# A helical minibinder against a DUF1572 protein

The starting design is a 75-residue minibinder that lays two helices against a DUF1572 domain-containing protein from Acidobacteriota.

Target sequence: MPGKDPSLRAEFIAQARHLLLRHHLPRIERCVNMLSETEVWWRPNPQSNSVGNLLLHLEGNVRQWIISGLGGAADSRHRDLEFSEQGPLPQAEILARLRKTVRGAAGVLSRLSTAKLLRQYQIQKFRVTGLEAVFHVTEHFAFHAGQIIYATKSLRREDLGFTRLPGEKRTPKNRLPAF

Starting binder: DDDDDKELDKQFAYLLLRRVIRRFRRALSSDGDDDDAEAAAQTLFVLPKFFLIVMKYAADNMDDDDLEKLIALAS

Predicted structure:
Amino acid sequence: MPGKDPSLRAEFIAQARHLLLRHHLPRIERCVNMLSETEVWWRPNPQSNSVGNLLLHLEGNVRQWIISGLGGAADSRHRDLEFSEQGPLPQAEILARLRKTVRGAAGVLSRLSTAKLLRQYQIQKFRVTGLEAVFHVTEHFAFHAGQIIYATKSLRREDLGFTRLPGEKRTPKNRLPAF
Amino acid sequence: DDDDDKELDKQFAYLLLRRVIRRFRRALSSDGDDDDAEAAAQTLFVLPKFFLIVMKYAADNMDDDDLEKLIALAS
């Protein structure tokens, strides 16, 4: 019977694709587009990641786990460089690369059968099923999207000035040392 | 064949639910600081989506014995 309810695999894949392409990526892009280049590479302290680091990290994770791990492309990821990068690098180029990688991953996802999702793969240091890899990437993307949203909201909360009085003009807030 | 596909779908459902439960428990047991609260919220936005997919499948496709096994994973 054509047009029956989609299979469990199809619903799982459609949900994962939707969360990556239609939910979290657009929210990440909106946040990053509100930030200056300096703000994208700013770190709250030396042990913390910038938004720029998180963008590189998301692109690397999606590429390694989905495009390489499940899709079979060569794995050229250099994870340590995602966290050591300090910029400046143009955020528009990083976003374009992330978007391209998420679109490519969504293509790989659409071609996965139930049998391929139940197979085991070697990805990074882990032996995982395809289901676990897709779940991991979807959840990982959401987690770091939340960190990007938080960083963006923190900067905007300071700009809105919890202490502004009625009629008082907006004043610059100290958002970074020496900045 | 149809019987093999049903077994693969049940296997898929058990694995998906186990993953959702494990991740949910991990998220609830974390003593994250305030700057991770939004990250946790986005993770908790994802987990119910996959949970509902597996529970819909179970309601439509599993007998009482299968459901008891699936529910035991959620406990």
């Amino acid at each position: 019977m054509p047009g029956k309810d989609p299979s469990l695999r199809a619903e799982f894949i459609a949900q994962a694709r939707h969360l990556l392409l239609r939910h979290h990526l657009p929210r990440i892009e909106r946040c990053v587009n509100m930030l200056s280049e300096t703000e994208v590479w700013w770190r709250p302290n030396p042990q913390s990641n910038s938004v720029g680091n998180l963008l590189l990290h998301l692109e690397g994770n999606v590429r390694q786990w989905i495009i390489s791990g499940l899709g079979g492309a060569a794995d050229s990821r250099h994870r340590d460089l995602e966290f050591s990068e300090q910029g400046p690098l143009p955020q528009a180029e990083i976003l374009a690369r992330l978007r391209k990688t998420v679109r490519g991953a969504a293509g790989v996802l659409s071609r996965l059968s139930t049998a391929k999702l139940l197979r085991q793969y070697q990805i990074q240091k882990f032996r995982v099923t395809g289901l676990e890899a897709v779940f991991h990437v979807t959840e990982h993307f959401a987690f770091h999207a939340g960190q990007i949203i938080y960083a963006t909201k923190s900067l905007r909360r300071e700009d809105l000035g919890f202490t502004r009085l009625p009629g008082e003009k907006r004043t610059p807030k100290n958002r970074l040392p020496a900045f | 064949d149809d019987d093999d596909d049903k077994e693969l779908d049940k296997q898929f459902a058990y694995l998906l639910l186990r993953r959702v439960i494990r991740r949910f428990r991990r998220a609830l047991s974390s003593d994250g600081d305030d700057d991770d609260a939004e990250a946790a919220a986005q993770t908790l936005f994802v987990l119910p989506k996959f949970f509902l997919i597996v529970m819909k499948y179970a309601a439509d496709n599993m007998d009482d014995d299968d459901l008891e096994k699936l529910i035991a994973l959620a406990s």

All structures here are computed, and each verdict on binding comes from a predicted interface rather than an experiment.

On binder helix 1, Phe12 sits in a hydrophobic patch formed by target Leu8, Phe12, Leu117, Leu118 and Leu131. Binder Leu16, Arg19, Val20 and Arg23 gather around target Phe135, and Arg23 forms a salt bridge with target Glu139. Helix 2 runs from Glu38, beside target Gly146, to Tyr57, on target Leu8. Along the way, binder Gln42 hydrogen-bonds to target His24, and binder Phe50 fits between target helices.

Each step modifies the best design so far, called the reference.

## Along the two helices

Step 1 makes Tyr57Trp, late in helix 2, and is expected to help binding. Both rings rest on target Leu8, so no new partner accounts for the gain; the larger indole may cover the leucine better. This variant becomes the reference.

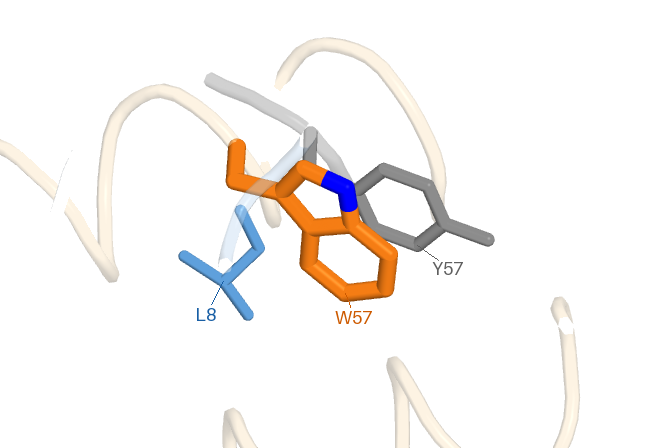
Tyr57Trp beside target Leu8, with the old side chain gray, the new one orange and the target residue blue. The close-ups each come from a single predicted structure, whose polar contacts are dashed; the text counts only contacts that most of the models share.

Step 2, Val20Ile/Asp35Glu/Ala41Ile/Ile53Val, is expected to hurt. Ile20 on helix 1 stays against target Phe135, while Glu35 and Ile41 on helix 2 find no lasting partner. Val53 keeps target Glu11 and Gln15 and adds target Phe12, but binder Phe50 loses target Leu19. These conservative changes may rearrange the packing, though none can be singled out. The reference stands.

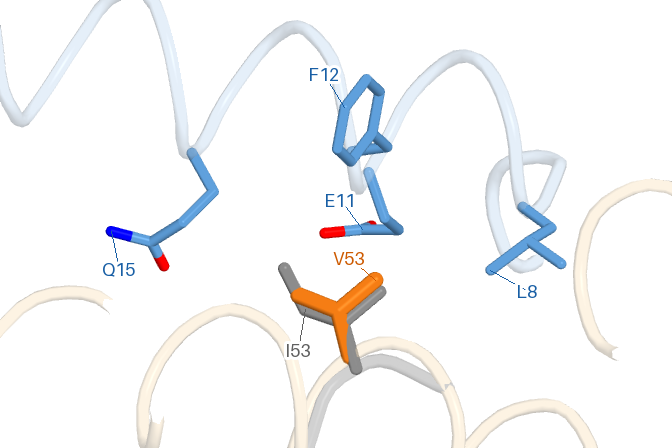
Ile53Val with target Leu8, Glu11, Phe12 and Gln15.

In step 3, Arg19Glu/Glu38Arg/Phe45Met/Phe50Tyr is expected to hurt badly. Glu19 brings a negative charge close to target Glu132. On helix 2, Arg38 moves to target Tyr150 and Phe179, Met45 gives up target Leu19 and His23, and Tyr50 loses target Ala16, Leu19 and Thr138. The bond from Gln42 to target His24 also goes. Repulsion and poorer packing are both plausible causes, and the set is dropped.

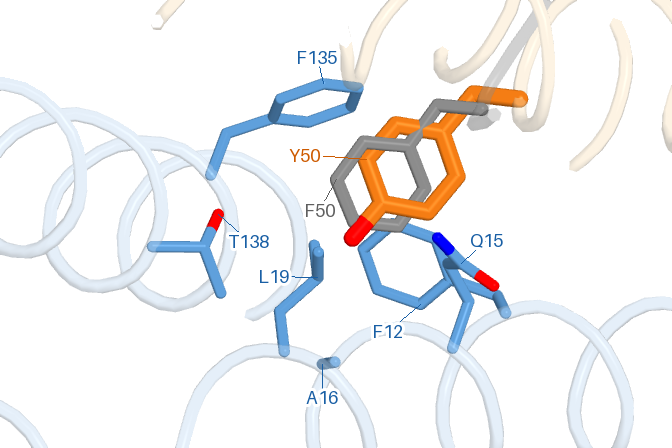
Phe50Tyr among target Phe12, Gln15, Ala16, Leu19, Phe135 and Thr138.

## Around target Phe143 and His24

Step 4 combines Ala13Val/Arg19Lys/Ala37Arg/Ala39Trp, which is expected to hurt severely and is discarded. In the reference, Ala39 lies against target Phe143 and Arg19 against target Phe135, while Ala13 and Ala37 have little or no contact. The variant cannot be placed reliably on the target. Tryptophan may be too bulky at position 39, but there are no trustworthy new contacts to check that against.

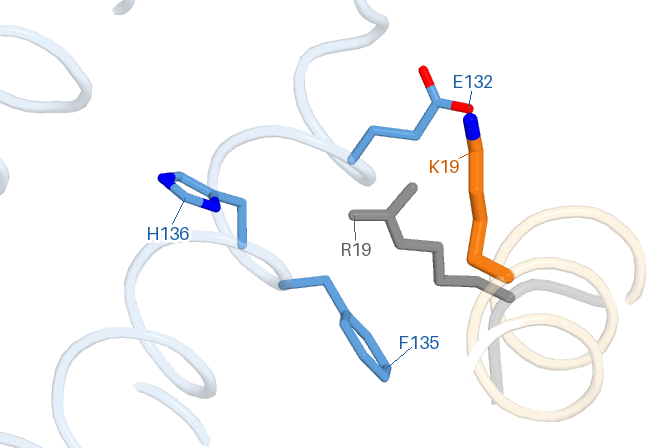
Arg19Lys, overlaid on the reference pose, near target Glu132, Phe135 and His136.

Ala39Gly, alone in step 5, is expected to make little difference. Without its methyl group, this helix 2 residue only grazes target Phe143 and its neighbors, which suggests that the alanine's contact contributes little. The reference keeps alanine.

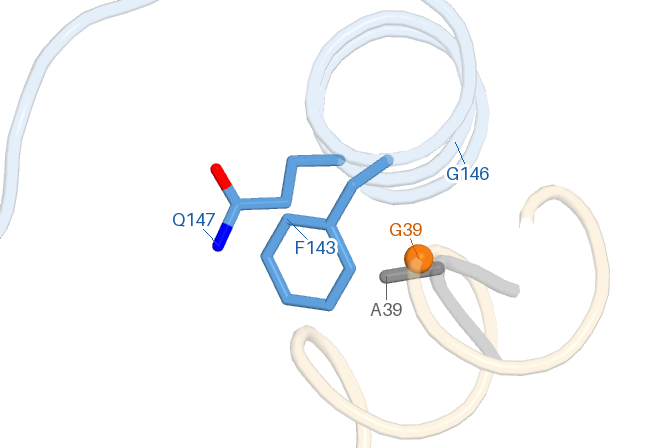
Ala39Gly facing target Phe143, Gly146 and Gln147.

Step 6 introduces Leu15Ala/Glu38Gln/Ala41Ile/Gln42Val and is expected to hurt a great deal. Positions 15 and 41 make little or no contact either way. Valine cannot reproduce glutamine's hydrogen bond to target His24, and both Val42 and Gln38 settle on target Phe143 as the binder shifts. Binder Phe45 and Val46 come off target Leu19. Helix 2 may have lost a polar anchor; the reference is unchanged.

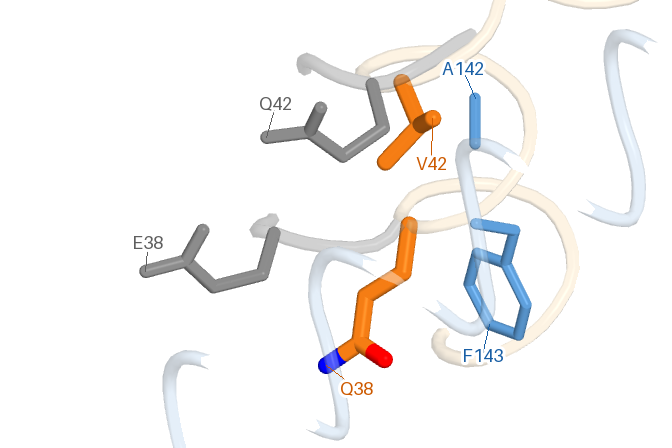
Gln42Val and Glu38Gln near target Ala142 and Phe143, with the old binder overlaid on the new pose.

Gln11Met/Glu38Gln/Gln42Leu/Thr43Ser, step 7, is also expected to hurt greatly. Met11 on helix 1 still meets target Leu118, but helix 2 loosens. Gln38 has no stable partner, Leu42 loses the bond to target His24 and merely brushes target Ala142, and Ser43 scarcely reaches target Glu139. Steps 6 and 7 both alter positions 38 and 42, so they cannot separate the two. Nothing is carried forward.

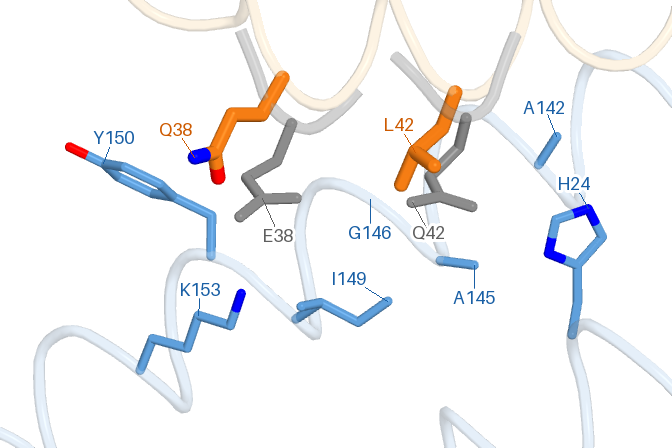
Gln42Leu and Glu38Gln with target His24, Ala142, Gly146, Ile149 and Lys153.

## The leucine patch and the middle of the interface

Step 8 makes Asp9Ala in helix 1, which is expected to hurt. The aspartate only skims target Leu8 and Thr114, and the alanine skims just that leucine, yet the binder adopts a different pose. Such faint contacts do not explain the result. Asp9 stays.

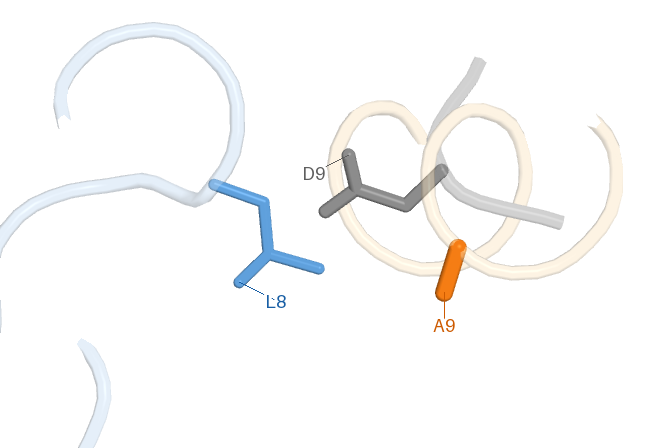
Asp9Ala near target Leu8, with the old binder overlaid on the new pose.

In step 9, Arg19Gln/Gln42Ile/Val46Leu/Phe50Leu is expected to hurt. Gln19 gains a hydrogen bond to target Glu132, but Ile42 loses the one to target His24. Leu46 retains target Leu19, whereas Leu50 no longer reaches target Ala16, Leu19 or Thr138, and the pose shifts. Leucine probably fills this broad site less well than a phenyl ring, although its effect is not isolated. The reference holds.

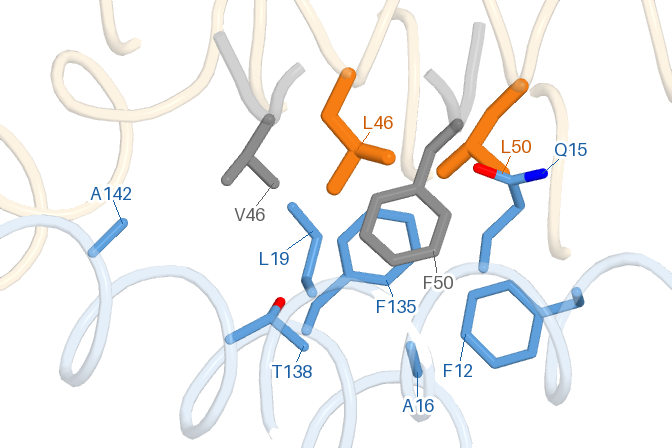
Phe50Leu and Val46Leu with target Phe12, Gln15, Ala16, Leu19, Phe135 and Thr138.

Step 10, Phe12Met, is expected to leave binding about the same. This helix 1 position keeps most of its hydrophobic partners, exchanging target Leu118 for target Arg9. Flexible, nonpolar methionine seems an adequate stand-in for the ring, but the reference retains phenylalanine.

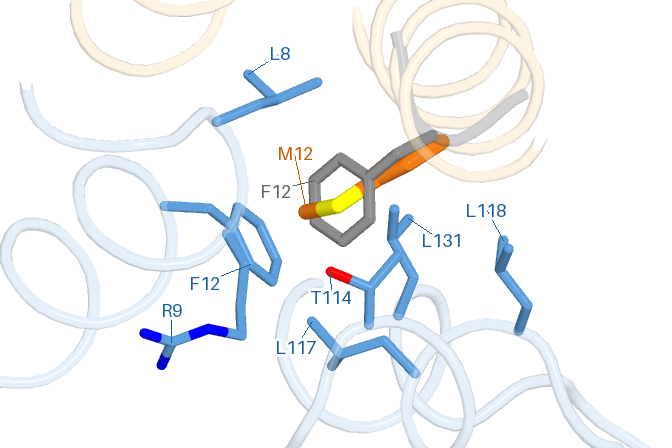
Phe12Met among target Leu8, Arg9, Phe12, Leu117, Leu118 and Leu131.

The substitution in step 11, Gln42Trp, is expected to hurt. The indole reaches more target residues, including His23, Arg27 and Phe179, but rests against target His24 without the hydrogen bond. Binder Phe50 also loses target Leu19. A well-placed polar group appears to be worth more here than added bulk, and Gln42 is kept.

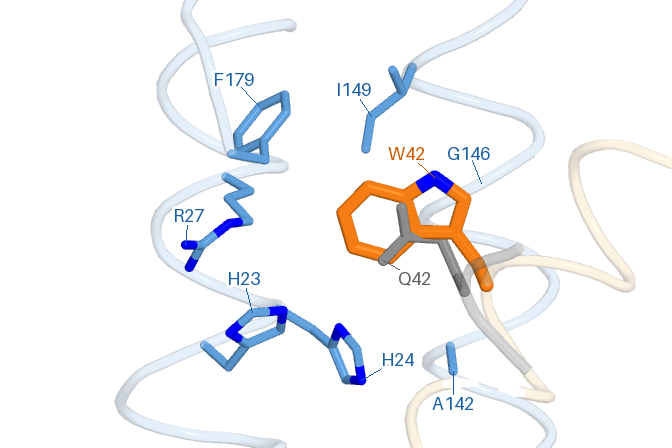
Gln42Trp with target His23, His24, Arg27, Gly146, Ile149 and Phe179.

Step 12 brings Leu8Val/Arg23Glu/Gly32Glu/Ala39Met and is expected to hurt considerably. On helix 1, Glu23 replaces the salt bridge to target Glu139 with two neighboring negative charges, and Val8 trades target Leu118 for target Arg9. Glu32, in the loop, has no partner, and Met39 stays on target Phe143. New salt bridges form from binder Arg26 to target Glu139 and from binder Asp9 to target Arg9, apparently without compensating. The charge reversal is a likely contributor, and the variant is set aside.

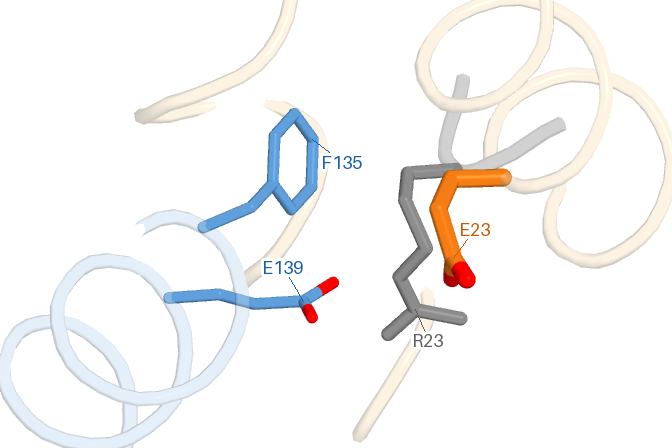
Arg23Glu beside target Phe135 and Glu139.

In step 13, Phe12Tyr is expected to hurt sharply. The ring loses target Thr114, Leu117 and Leu118, and nearby binder Leu16 loses target Leu131. Since methionine is tolerated here, the likely problem is the added hydroxyl, which needs both room and a polar partner in a largely hydrophobic pocket. Phenylalanine remains.

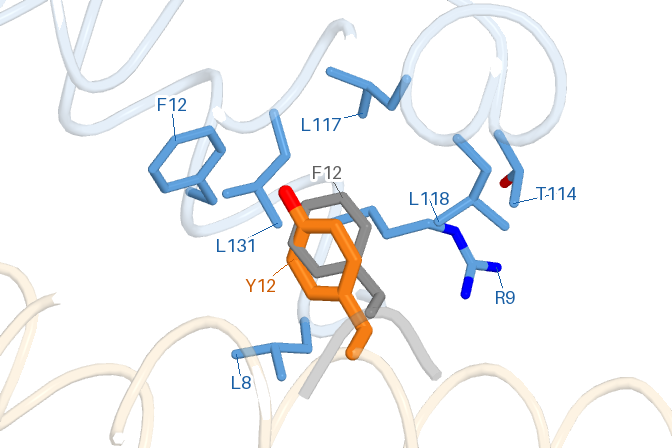
Phe12Tyr among target Leu8, Phe12, Thr114, Leu117, Leu118 and Leu131.

## From target Tyr150 across to Leu8

Step 14, Asp34Glu/Glu38Ala/Ala39Gly/Phe45Tyr, is expected to help. At the start of helix 2, position 34 exchanges a salt bridge with target Arg175 for packing and a hydrogen bond with target Tyr150. Ala38 meets that same ring in place of target Gly146 and Ile149, while Gly39 makes only light contact. Tyr45 keeps target Leu19 and His23 and adds a hydrogen bond to the histidine. The new bonds may explain the gain, but the credit belongs to the whole set, which enters the reference alongside Trp57.

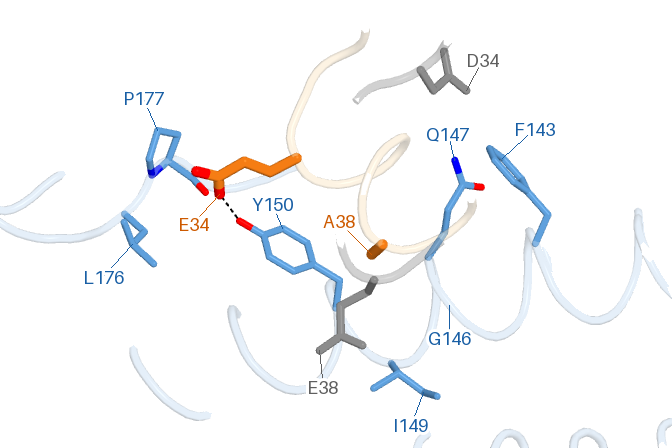
Glu38Ala and Asp34Glu with target Phe143, Gly146, Gln147, Ile149 and Tyr150.

Phe12Tyr/Thr43His/Val46Met/Lys49Tyr, step 15, is expected to hurt severely and is not kept. In the reference, binder Phe12 fills the leucine patch, and Thr43, Val46 and Lys49 touch target Glu139, Leu19 and Gln15, respectively. No dependable placement emerges for the variant. Step 13 makes Tyr12 a suspect, though the helix 2 changes may contribute.

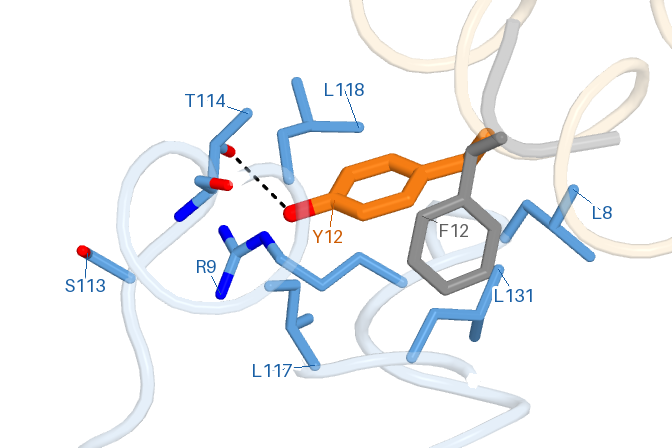
Phe12Tyr with target Leu8, Arg9, Thr114, Leu117, Leu118 and Leu131.

Step 16 makes Trp57Leu, which is expected to hurt greatly. Leucine still touches target Leu8, but binder Phe12 loses target Leu118, and binder Phe50 loses target Ala16 and Leu19. Together with step 1, this suggests that a broad aromatic side chain at this end helps seat the rest of the binder. Trp57 stays.

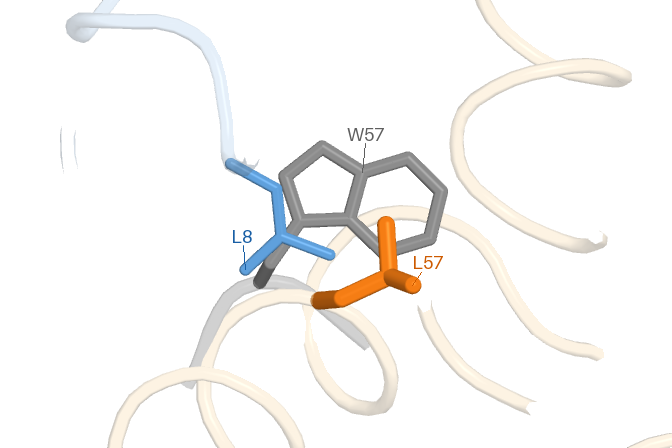
Trp57Leu beside target Leu8.

In step 17, Asp3Glu/Arg19Leu/Ala38Glu/Gln42Glu is expected to hurt. On helix 1, Glu3 has no partner, and Leu19 keeps target Phe135 while adding target Leu131 and Glu132. Glu42 preserves the hydrogen bond to target His24 and Glu38 gains a salt bridge to target Lys153, but Glu34 lets go of target Tyr150. Crowding acidic side chains onto successive helical turns may cost more than the bridge returns. The reference is retained.

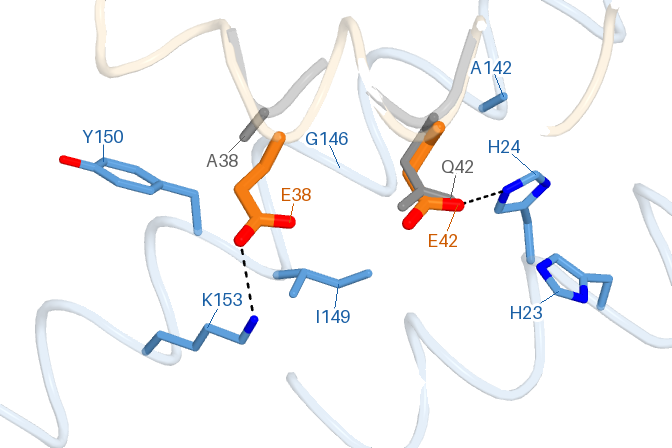
Gln42Glu and Ala38Glu with target His24, Ala142, Gly146, Tyr150 and Lys153.

## The whole interface

The best design is the reference from step 14, carrying Asp34Glu/Glu38Ala/Ala39Gly/Phe45Tyr/Tyr57Trp. Its interface is modelled with confidence, and it is predicted to bind far better than the starting design.

Final binder: DDDDDKELDKQFAYLLLRRVIRRFRRALSSDGDEDDAAGAAQTLYVLPKFFLIVMKWAADNMDDDDLEKLIALAS

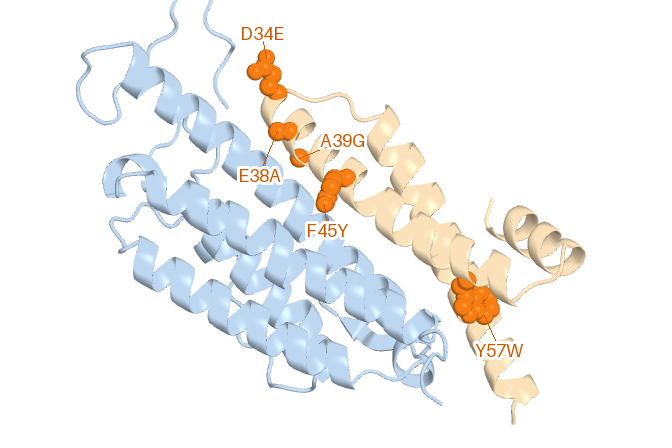
The final complex, with the target pale blue, the binder pale orange and side chains that differ from the start as orange spheres.

The predictions favor a binder with a nonpolar core: phenylalanine or methionine at position 12 in the leucine patch, and tryptophan at 57 over target Leu8. Phenylalanine also appears preferable at 50, reaching from target Leu19 to Phe135, although it is only ever changed in combination.

Around that core, they favor matched polar groups, with binder Gln42 at target His24 and binder Arg23 at target Glu139. Glu34 and a small residue at 38 against target Tyr150, with Tyr45 at target His23, are favored as a group. Position 39 accepts alanine or glycine.

The predictions argue against tyrosine at binder position 12, leucine at 57, tryptophan at 42 and alanine at 9. On the weaker evidence of combined substitutions, they also disfavor aliphatic side chains at 42 and acidic ones facing target Glu132 or Glu139.